The target was N-(5'-phosphoribosyl)anthranilate isomerase from Flavobacteriaceae, an enzyme of tryptophan biosynthesis. Its site consisted almost entirely of loops, and the binder was a nanobody.

Target sequence, possibly a single domain: MKLKVCGMKYNPEEVAQLQPDYLGFIFWTPSSRFYDSDSIADVPKNIKKVGVFVDASIEGVFEKIETYELDGVQLHGNESPEFCRTLKEEFIPFRAQSRKKIATNSKEVSTAPDLTKLEIIKVFSIKNDFDFSVLSKYENVCDYFLFDTKGRLPGGNGYIFDWNILTDYPSTKPYFLSGGIGLDEVNSLRSFLDSPASKMCYAIDVNSKFESEPGLKKIQQLKEFKKLLSNNFQLKSDNS

Starting nanobody: EVQLVESGGGLVQAGGSLRLSCVASGITYVPELMAWYRQPPGNERDWVATIENDVLRYADSVKGRFTVSRDNAKNTLYLQMNSLEPEDTATYYCWDWDNLIWGQGTLVTVSS

Folding the sequences together gives this model.
């Protein structure tokens, strides 16, 4: 099971010390967690950097990939299957052109793969129910789905999504589970991860429940979360 | 089935005030993030203000003059616009993050 921590803004370096598998950076101006620094400094190369976009242009996405050296993109708006296909198909020529510029100006010997794959994550919001048939159009144009379980119930605070709806998940594509996951959800999350409903759950995505303010992560709470779920974050699939 | 309907737009003199409303119907939950955008004539939609849970954010051009708020019991988002300027003339749109939907818009015209 992989861990993604999204909404990096003020302390990505401190979060990186916890060795999550992914860090998420939001490039959508209306967000309180909008990442507006000129660079992403001091994040180890073994941690994948994911840019989060909402209905951005292809050109805007590529600009952020280049500027921040992103390993993946999270498409959190109304992006079409055609948008995802275009992004997937045009990335290879884009990366090749960028590498030509670097190679002509550098004496470095690279041992990294010459062609870095861009991970494409398409987001679907799930509240009370979900029509899984919409996923079929995305099967061949993204690498992962992300299910964002969120919203506040009337008269109240946020709600815990019933993850058992994922028992009906019809695909073999791996997905990220997201939405309102914090320390209070650990027992429910462990029950889900031990159930058949989690068969294709690749990663857990966390954000706002681990903050003192938007974009400032609570490191000790993230450590505690990893500790409480340590068996689930180990490579259990390797021991089958 | 979720719909957003804006109202409260109109003609106002520079220095005046207006309050916009956005009523959401078909919602069985409290939206996590709602926003106001505006589209000046012949231009793109620009972000104006966001309410994200209890966090309020504003574009620099409206900070100190506009206030976003909501009444969860009425499923209504508000934009209080004070000290209006001719540059605030636009169609104002409500946006719901959870459903990725727009309202139809309400026109605000600020005369000099």
């Amino acid at each position: 099971m992989k861990l993604k921590v999204c909404g990096m803004k003020y302390n990505p370096e401190e979060v990186a010390q916890l060795q999550p598998d992914y860090l998420g950076f939001i490039f959508w101006t209306p967000s309180s967690r909008f990442y507006d620094s000129d660079s992403i400094a001091d994040v180890p190369k073994n941690i994948k950097k994911v840019g989060v976009f909402v209905d951005a242009s292809i050109e805007g996405v590529f600009e952020k990939i280049e500027t921040y050296e992103l390993d993946g993109v999270q498409l959190h708006g109304n992006e079409s299957p055609e948008f995802c296909r275009t992004l997937k198909e045009e990335f290879i020529p884009f990366r090749a052109q960028s590498r030509k510029k670097i190679a002509t100006n550098s004496k470095e010997v690279s041992t990294a793969p010459d062609l870095t794959k861009l991970e494409i994550i398409k987001v679907f919001s799930i509240k009370n129910d979900f029509d899984f048939s919409v996923l079929s159009k995305y099967e061949n144009v993204c690498d992962y789905f992300l299910f964002d379980t969120k919203g506040r119930l009337p008269g109240g605070n946020g709600y815990i999504f019933d993850w058992n709806i994922l028992t009906d998940y019809p695909s073999t594509k791996p997905y990220f589970l997201s939405g309102g996951i914090g320390l209070d959800e650990v027992n429910s999350l462990r029950s889900f991860l031990d159930s058949p409903a989690s068969k294709m759950c690749y990663a857990i995505d966390v954000n706002s429940k681990f903050e003192s303010e938007p974009g400032l992560k609570k490191i000790q709470q993230l450590k505690e979360f990893k500790k409480l779920l340590s068996n689930n974050f180990q490579l259990k699939s390797d021991n089958s | 089935e979720v719909q957003l309907v804006e109202s409260g737009g109109g003609l106002v003199q520079a220095g005046g005030s207006l309050r916009l409303s956005c009523v959401a119907s078909g919602i069985t939950y409290v939206p996590e993030l709602m926003a106001w955008y505006r589209q000046p004539p012949g231009n793109e939609r620009d972000w104006v203000a966001t309410i994200e849970n209890d966090v309020l954010r504003y574009a620099d051009s409206v900070k100190g003059r506009f206030t976003v708020s909501r009444d969860n019991a009425k499923n209504t988002l508000y934009l209080q616009m004070n000290s209006l300027e001719p540059e605030d003339t636009a169609t104002y749109y409500c946006w719901d993050w959870d459903n990725l939907i727009w309202g139809q818009g309400t026109l605000v015209t600020v005369s000099s």

The site included target Trp28 to Phe34, His76 to Asn78, and a basic patch around Lys127, Lys150 and Arg152. Numbering is sequential along each chain and follows no antibody scheme. All structures and outcomes here were model predictions, and none was tested experimentally. The starting nanobody served as the first working design.

The first design made the CDR1 swaps p.Tyr29Leu/p.Val30Ile, and its predicted binding outlook was strongly negative. Binder Tyr29 had rested against target Lys127 and Arg152, while Val30 had touched that arginine and formed a backbone-to-backbone hydrogen bond with it. The variant could not be placed reliably on the target. An aromatic face suits long basic side chains, so losing the ring may have mattered, but neither swap was tried alone.

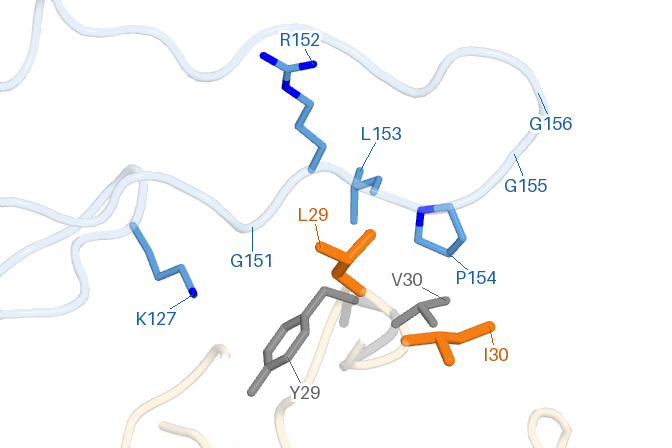
The p.Tyr29Leu/p.Val30Ile swaps near target Lys127 and Arg152, with old side chains gray, new ones orange and target residues blue. Each close-up shows one of several predicted models, with close polar atoms joined by dashes; a bond that most other predictions lack is treated as absent in the text.

When p.Asn53Ser/p.Asp54Glu went into CDR2, predicted affinity held about level. Neither binder position made a lasting contact before or after, which probably explained the tolerance for these conservative polar swaps. They were not kept.

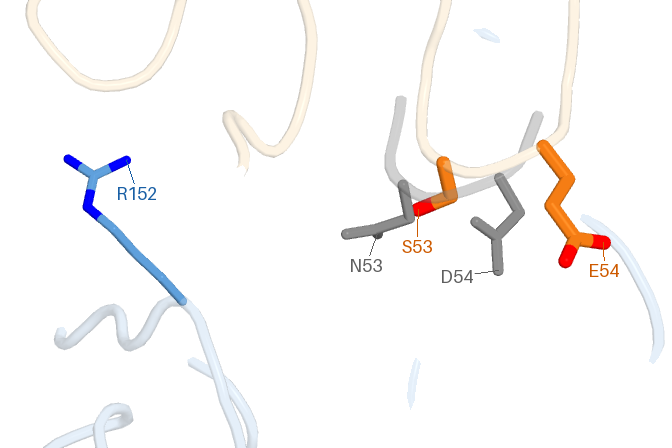
The p.Asn53Ser/p.Asp54Glu swaps, shown with target Arg152.

The thing to know about p.Arg57Lys/p.Asp98Met was that it strengthened the modelled interaction. In CDR2, Arg57 had hydrogen-bonded to the backbone of target Thr29, Pro30 and Ser31 and leaned on Ser31 and Ser32. Lysine, also a good donor to backbone carbonyls, retained just the bonds to Thr29 and Ser31. In CDR3, Met98 stayed against target Lys150 but gave up the aspartate's salt bridge, and binder Tyr29 lost touch with target Lys127. These losses did not explain the gain. Both swaps entered the working design.

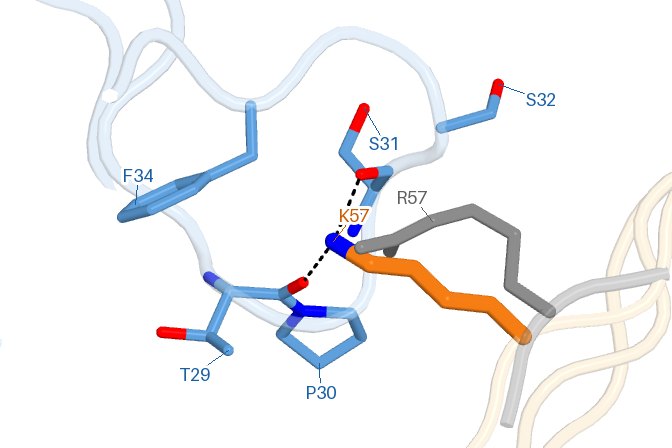
The p.Arg57Lys swap beside target Thr29, Pro30, Ser31 and Ser32.

For p.Glu52Leu/p.Leu100Ile, computed affinity was far lower than for the working design. Glu52 in CDR2 had made a hydrogen bond to target Ser32 and a salt bridge to Arg33, neither of which a leucine side chain can supply. Leu100 in CDR3 had lain against target Gly77 and Asn78, with a backbone hydrogen bond to the latter. No dependable arrangement emerged, so the loss of the glutamate's polar contacts was only a plausible cause.

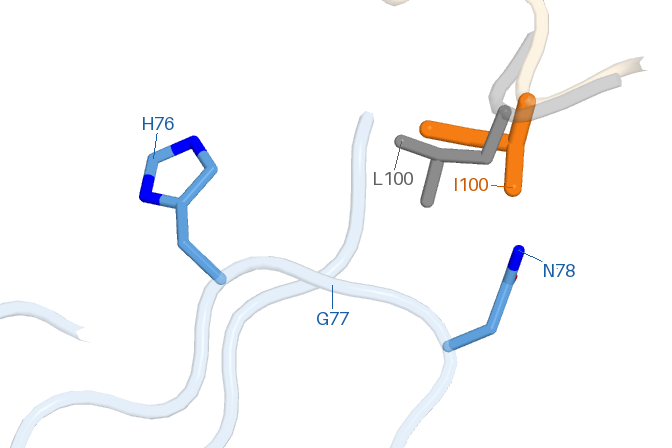
The p.Leu100Ile swap overlaid on the earlier design's pose, near target His76, Gly77 and Asn78.

The p.Leu33Val/p.Lys57Tyr/p.Leu100Val change seemed to hurt predicted binding badly. It shortened the CDR1 leucine that met target Trp28 and the CDR3 leucine that met target Gly77 and Asn78. It also put a bulky ring where binder Lys57 had reached the target backbone. Any of these could have spoiled the fit, and the modelled complex was too uncertain to tell them apart.

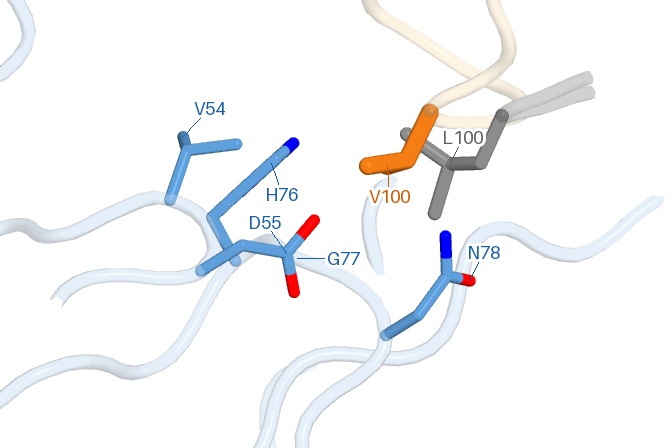
The p.Leu100Val swap with target Val54, Asp55 and His76 to Asn78.

The CDR3 pair p.Trp95Asp/p.Leu100Gly was evaluated for its effect on binding, and the prediction was strongly unfavorable. Binder Trp95 had pressed against target Trp28, where a small charged aspartate would be a poor substitute for a broad ring. Glycine removed the side chain facing target Gly77 and Asn78 and may have loosened the loop. Lost nonpolar contact was a reasonable reading, though there was no reliable structure to confirm it.

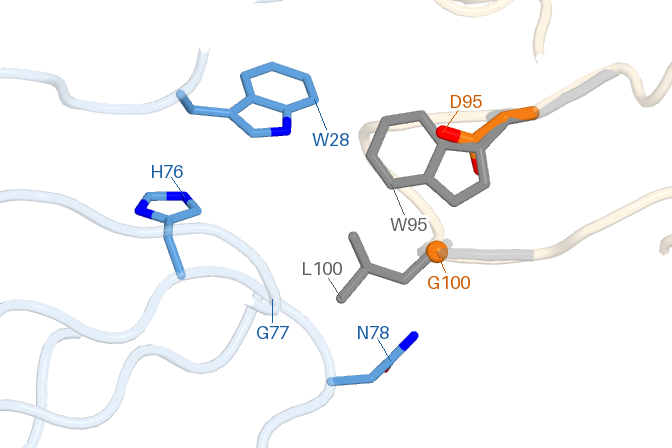
The p.Trp95Asp/p.Leu100Gly swaps overlaid on the earlier design's pose, with target Trp28 and His76 to Asn78.

For p.Tyr29Val/p.Leu33Gln/p.Glu52Asp, the computed binding outlook was sharply negative. The binder lost the ring beside target Arg152 and offered target Trp28 a polar amide in place of leucine. Binder Asp52 preserved the charge but had less reach toward target Ser32 and Arg33. This design found no convincing placement, and the damage could not be assigned to one swap.

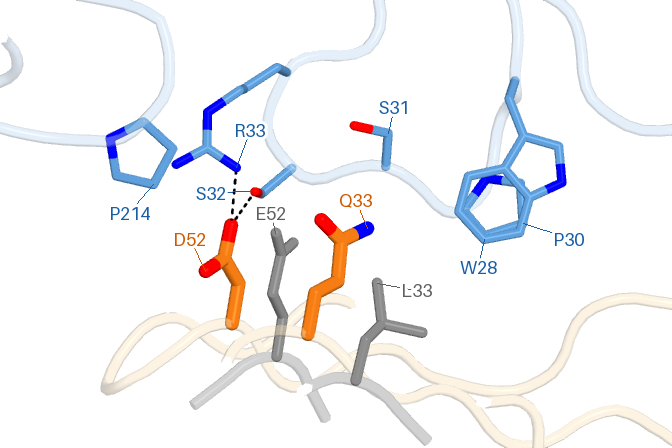
The p.Leu33Gln/p.Glu52Asp swaps near target Trp28, Ser32 and Arg33.

With p.Val30Trp/p.Met98Glu/p.Leu100Ile in the binder, expected affinity fell. Binder Val30 had by now only grazed target Arg152, and tryptophan found no stable partner. Glu98 made a salt bridge to target Lys150 and a backbone hydrogen bond to Ser125. Ile100 lay against target His76, Gly77 and Val123 to Ser125, but lacked the leucine's contacts with Asn78.

Farther away, binder Tyr37 gained contact with target Trp28, binder Trp47 left target Thr29, and binder Thr50 traded its hydrogen bond to target Pro30 for simple packing. This suggested a shifted interface whose new contacts did not repay the lost ones, and the working design stood.

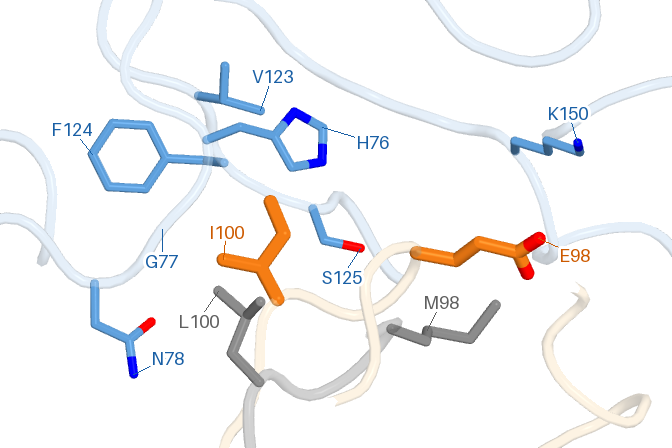
The p.Met98Glu/p.Leu100Ile swaps among target His76 to Asn78, Val123 to Ser125, and Lys150.

The main point about p.Asn99Asp/p.Leu100Lys in CDR3 was that it strengthened the predicted interaction. Binder Asn99 had hydrogen-bonded to target Lys127, and the similarly sized aspartate made this a salt bridge. Lys100 preserved the leucine's contacts with target Gly77 and Asn78, including the backbone hydrogen bond, while also touching His76 and bonding to its backbone. Lysine's long carbon stem and polar tip plausibly suited this loop, although either swap could have driven the gain. Both were carried forward.

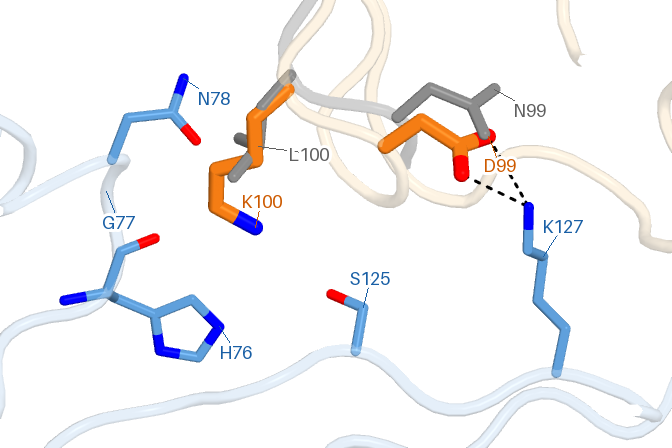
The p.Asn99Asp/p.Leu100Lys swaps with target His76 to Asn78, Ser125 and Lys127.

The CDR1 variant p.Ile27Tyr/p.Thr28Ser/p.Tyr29Leu had lower modelled affinity than the new working design. Binder position 27 had no persistent contact with either side chain, and Ser28 lost the threonine's faint touch on target Arg152 and Leu153. Leu29 settled on target Leu153 instead of the tyrosine's partners, which again included Lys127 as well as Arg152. Backbone hydrogen bonds also disappeared between binder Glu52 and target Ser32, and between binder Lys100 and target Asn78. Leucine appeared to serve the basic patch less well, though its effect was not isolated.

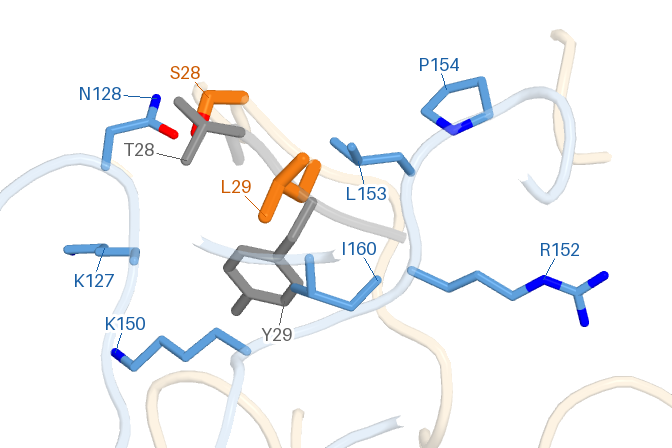
The p.Thr28Ser/p.Tyr29Leu swaps near target Lys127, Arg152 and Leu153.

The p.Tyr29Phe/p.Glu32Leu/p.Thr50Asp change appeared to do great harm to predicted binding. In the working design, CDR1 Glu32 formed a salt bridge with target Lys150, and CDR2 Thr50 hydrogen-bonded to the backbone of target Pro30. Leucine could not pair with a charge, and aspartate would normally be unable to donate to a backbone carbonyl. Phenylalanine kept the ring at binder position 29 but dropped its hydroxyl. Without a trustworthy complex, the cost of each remained unknown.

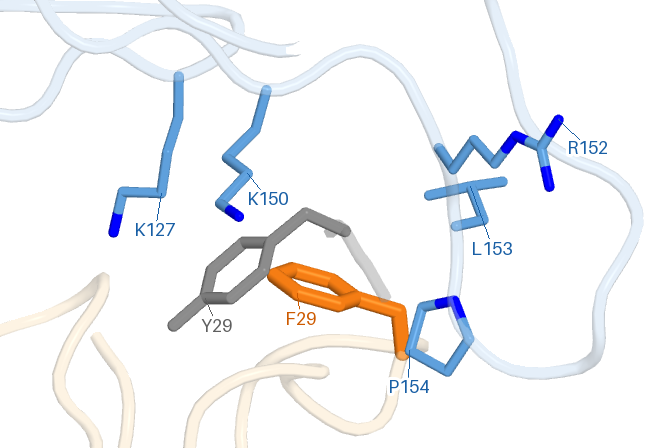
The p.Tyr29Phe swap overlaid on the earlier design's pose, near target Lys127, Lys150 and Arg152.

When p.Glu32Tyr/p.Glu52Pro/p.Met98Gln was assessed, the computed call was heavily unfavorable. The swaps removed the glutamates paired with target Lys150 and Arg33, and proline may also have distorted CDR2. Binder Met98 had been lying against target Ser125, Lys127 and Lys150, with a backbone hydrogen bond to Ser125. Whether glutamine could do likewise was unclear, because the binder's position was unresolved. The missing salt bridges were a likely contributor.

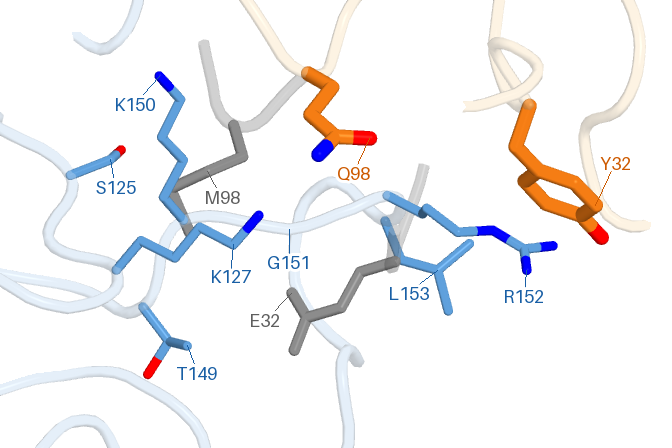
The p.Glu32Tyr/p.Met98Gln swaps with target Ser125, Lys127 and Lys150.

For p.Ile27Met/p.Val55Ile, the predicted binding outlook was roughly neutral. Binder position 27 still had no regular partner, and Ile55 in CDR2 met target Pro214 as valine had, suggesting room for either branched nonpolar residue. Binder Tyr29 picked up target Ile160, while binder Glu32 lost its salt bridge to target Lys150. The swaps were not adopted.

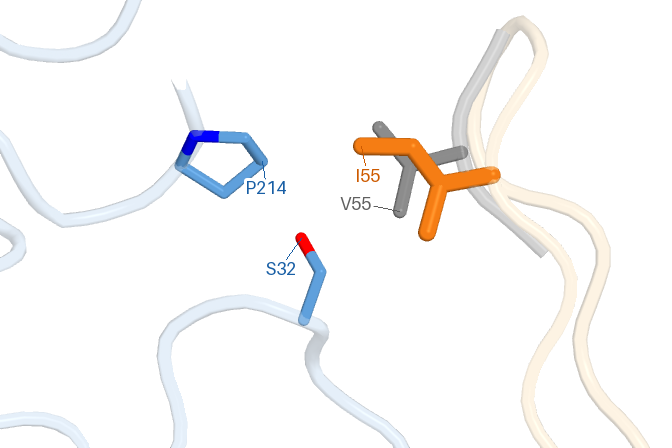
The p.Val55Ile swap beside target Ser32 and Pro214.

When p.Val30Pro/p.Trp97Asn/p.Met98Asp went into the binder, predicted affinity rose. Pro30 in CDR1 gave up only a marginal contact with target Arg152. In CDR3, Asn97 still touched target Trp28 but lost the tryptophan's contacts with Val54 and His76. Asp98 restored the original salt bridge to target Lys150 and kept the backbone hydrogen bond to Ser125, though it no longer lay against Ser125 or Lys127.

Charge pairing may have helped, but it was not a sufficient explanation, since an earlier design had improved while losing that bridge and the Glu98 design had declined while making it. The swaps were kept together.

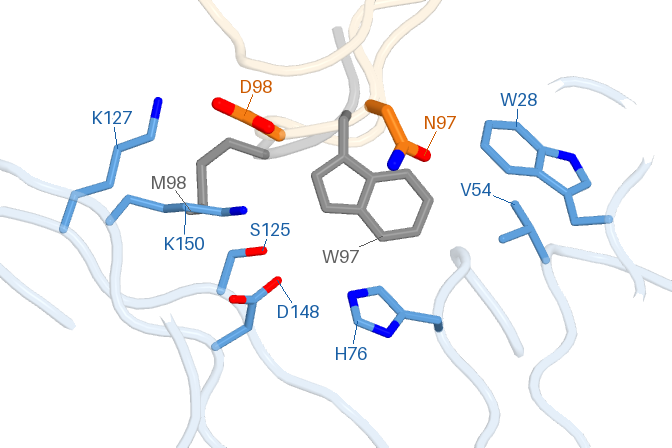
The p.Trp97Asn/p.Met98Asp swaps among target Trp28, Val54, His76, Ser125 and Lys150.

This last design was the best overall, with a confidently modelled interface and much better predicted binding than the start. Its net changes were p.Val30Pro/p.Arg57Lys/p.Trp97Asn/p.Asn99Asp/p.Leu100Lys, as position 98 had returned to aspartate.

Final nanobody: EVQLVESGGGLVQAGGSLRLSCVASGITYPPELMAWYRQPPGNERDWVATIENDVLKYADSVKGRFTVSRDNAKNTLYLQMNSLEPEDTATYYCWDNDDKIWGQGTLVTVSS

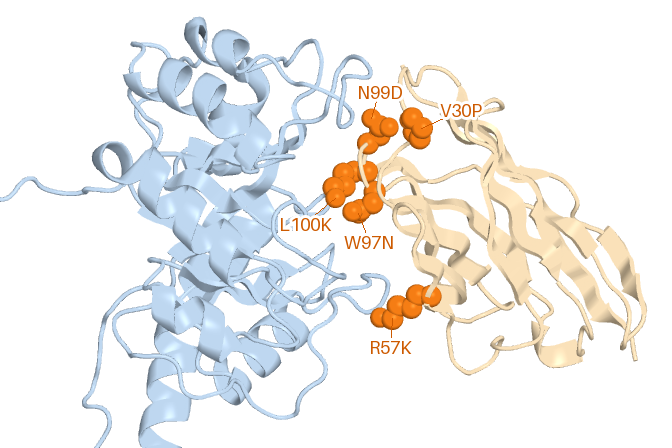
The whole final complex, with the target pale blue, the binder pale orange and side chains that differ from the start as orange spheres.

Taken together, the predictions favored a binder that met the basic patch with acids: Glu32 and Asp98 at target Lys150, and Asp99 at target Lys127. Beside them, binder Tyr29 lay along target Lys150 to Arg152 and Tyr159. At the target's His76 to Asn78 loop, they favored a long side chain with a donor tip, supplied by Lys100.

Around target Trp28, they favored nonpolar Leu33 and Trp95, while binder position 97 did not need a ring. The adjoining target stretch, Thr29 to Arg33, took hydrogen bonds from binder Thr50 and Lys57 and a salt bridge from Glu52. Framework Trp47 covered target Thr29 and Pro30, and either valine or isoleucine at binder position 55 suited target Pro214.

The predictions disfavored every design that replaced binder Tyr29, Glu32, Leu33, Thr50, Glu52 or Trp95, or put isoleucine, valine or glycine at position 100. Because those swaps always came with others, they supported preserving these contacts as a set, without showing that each was indispensable.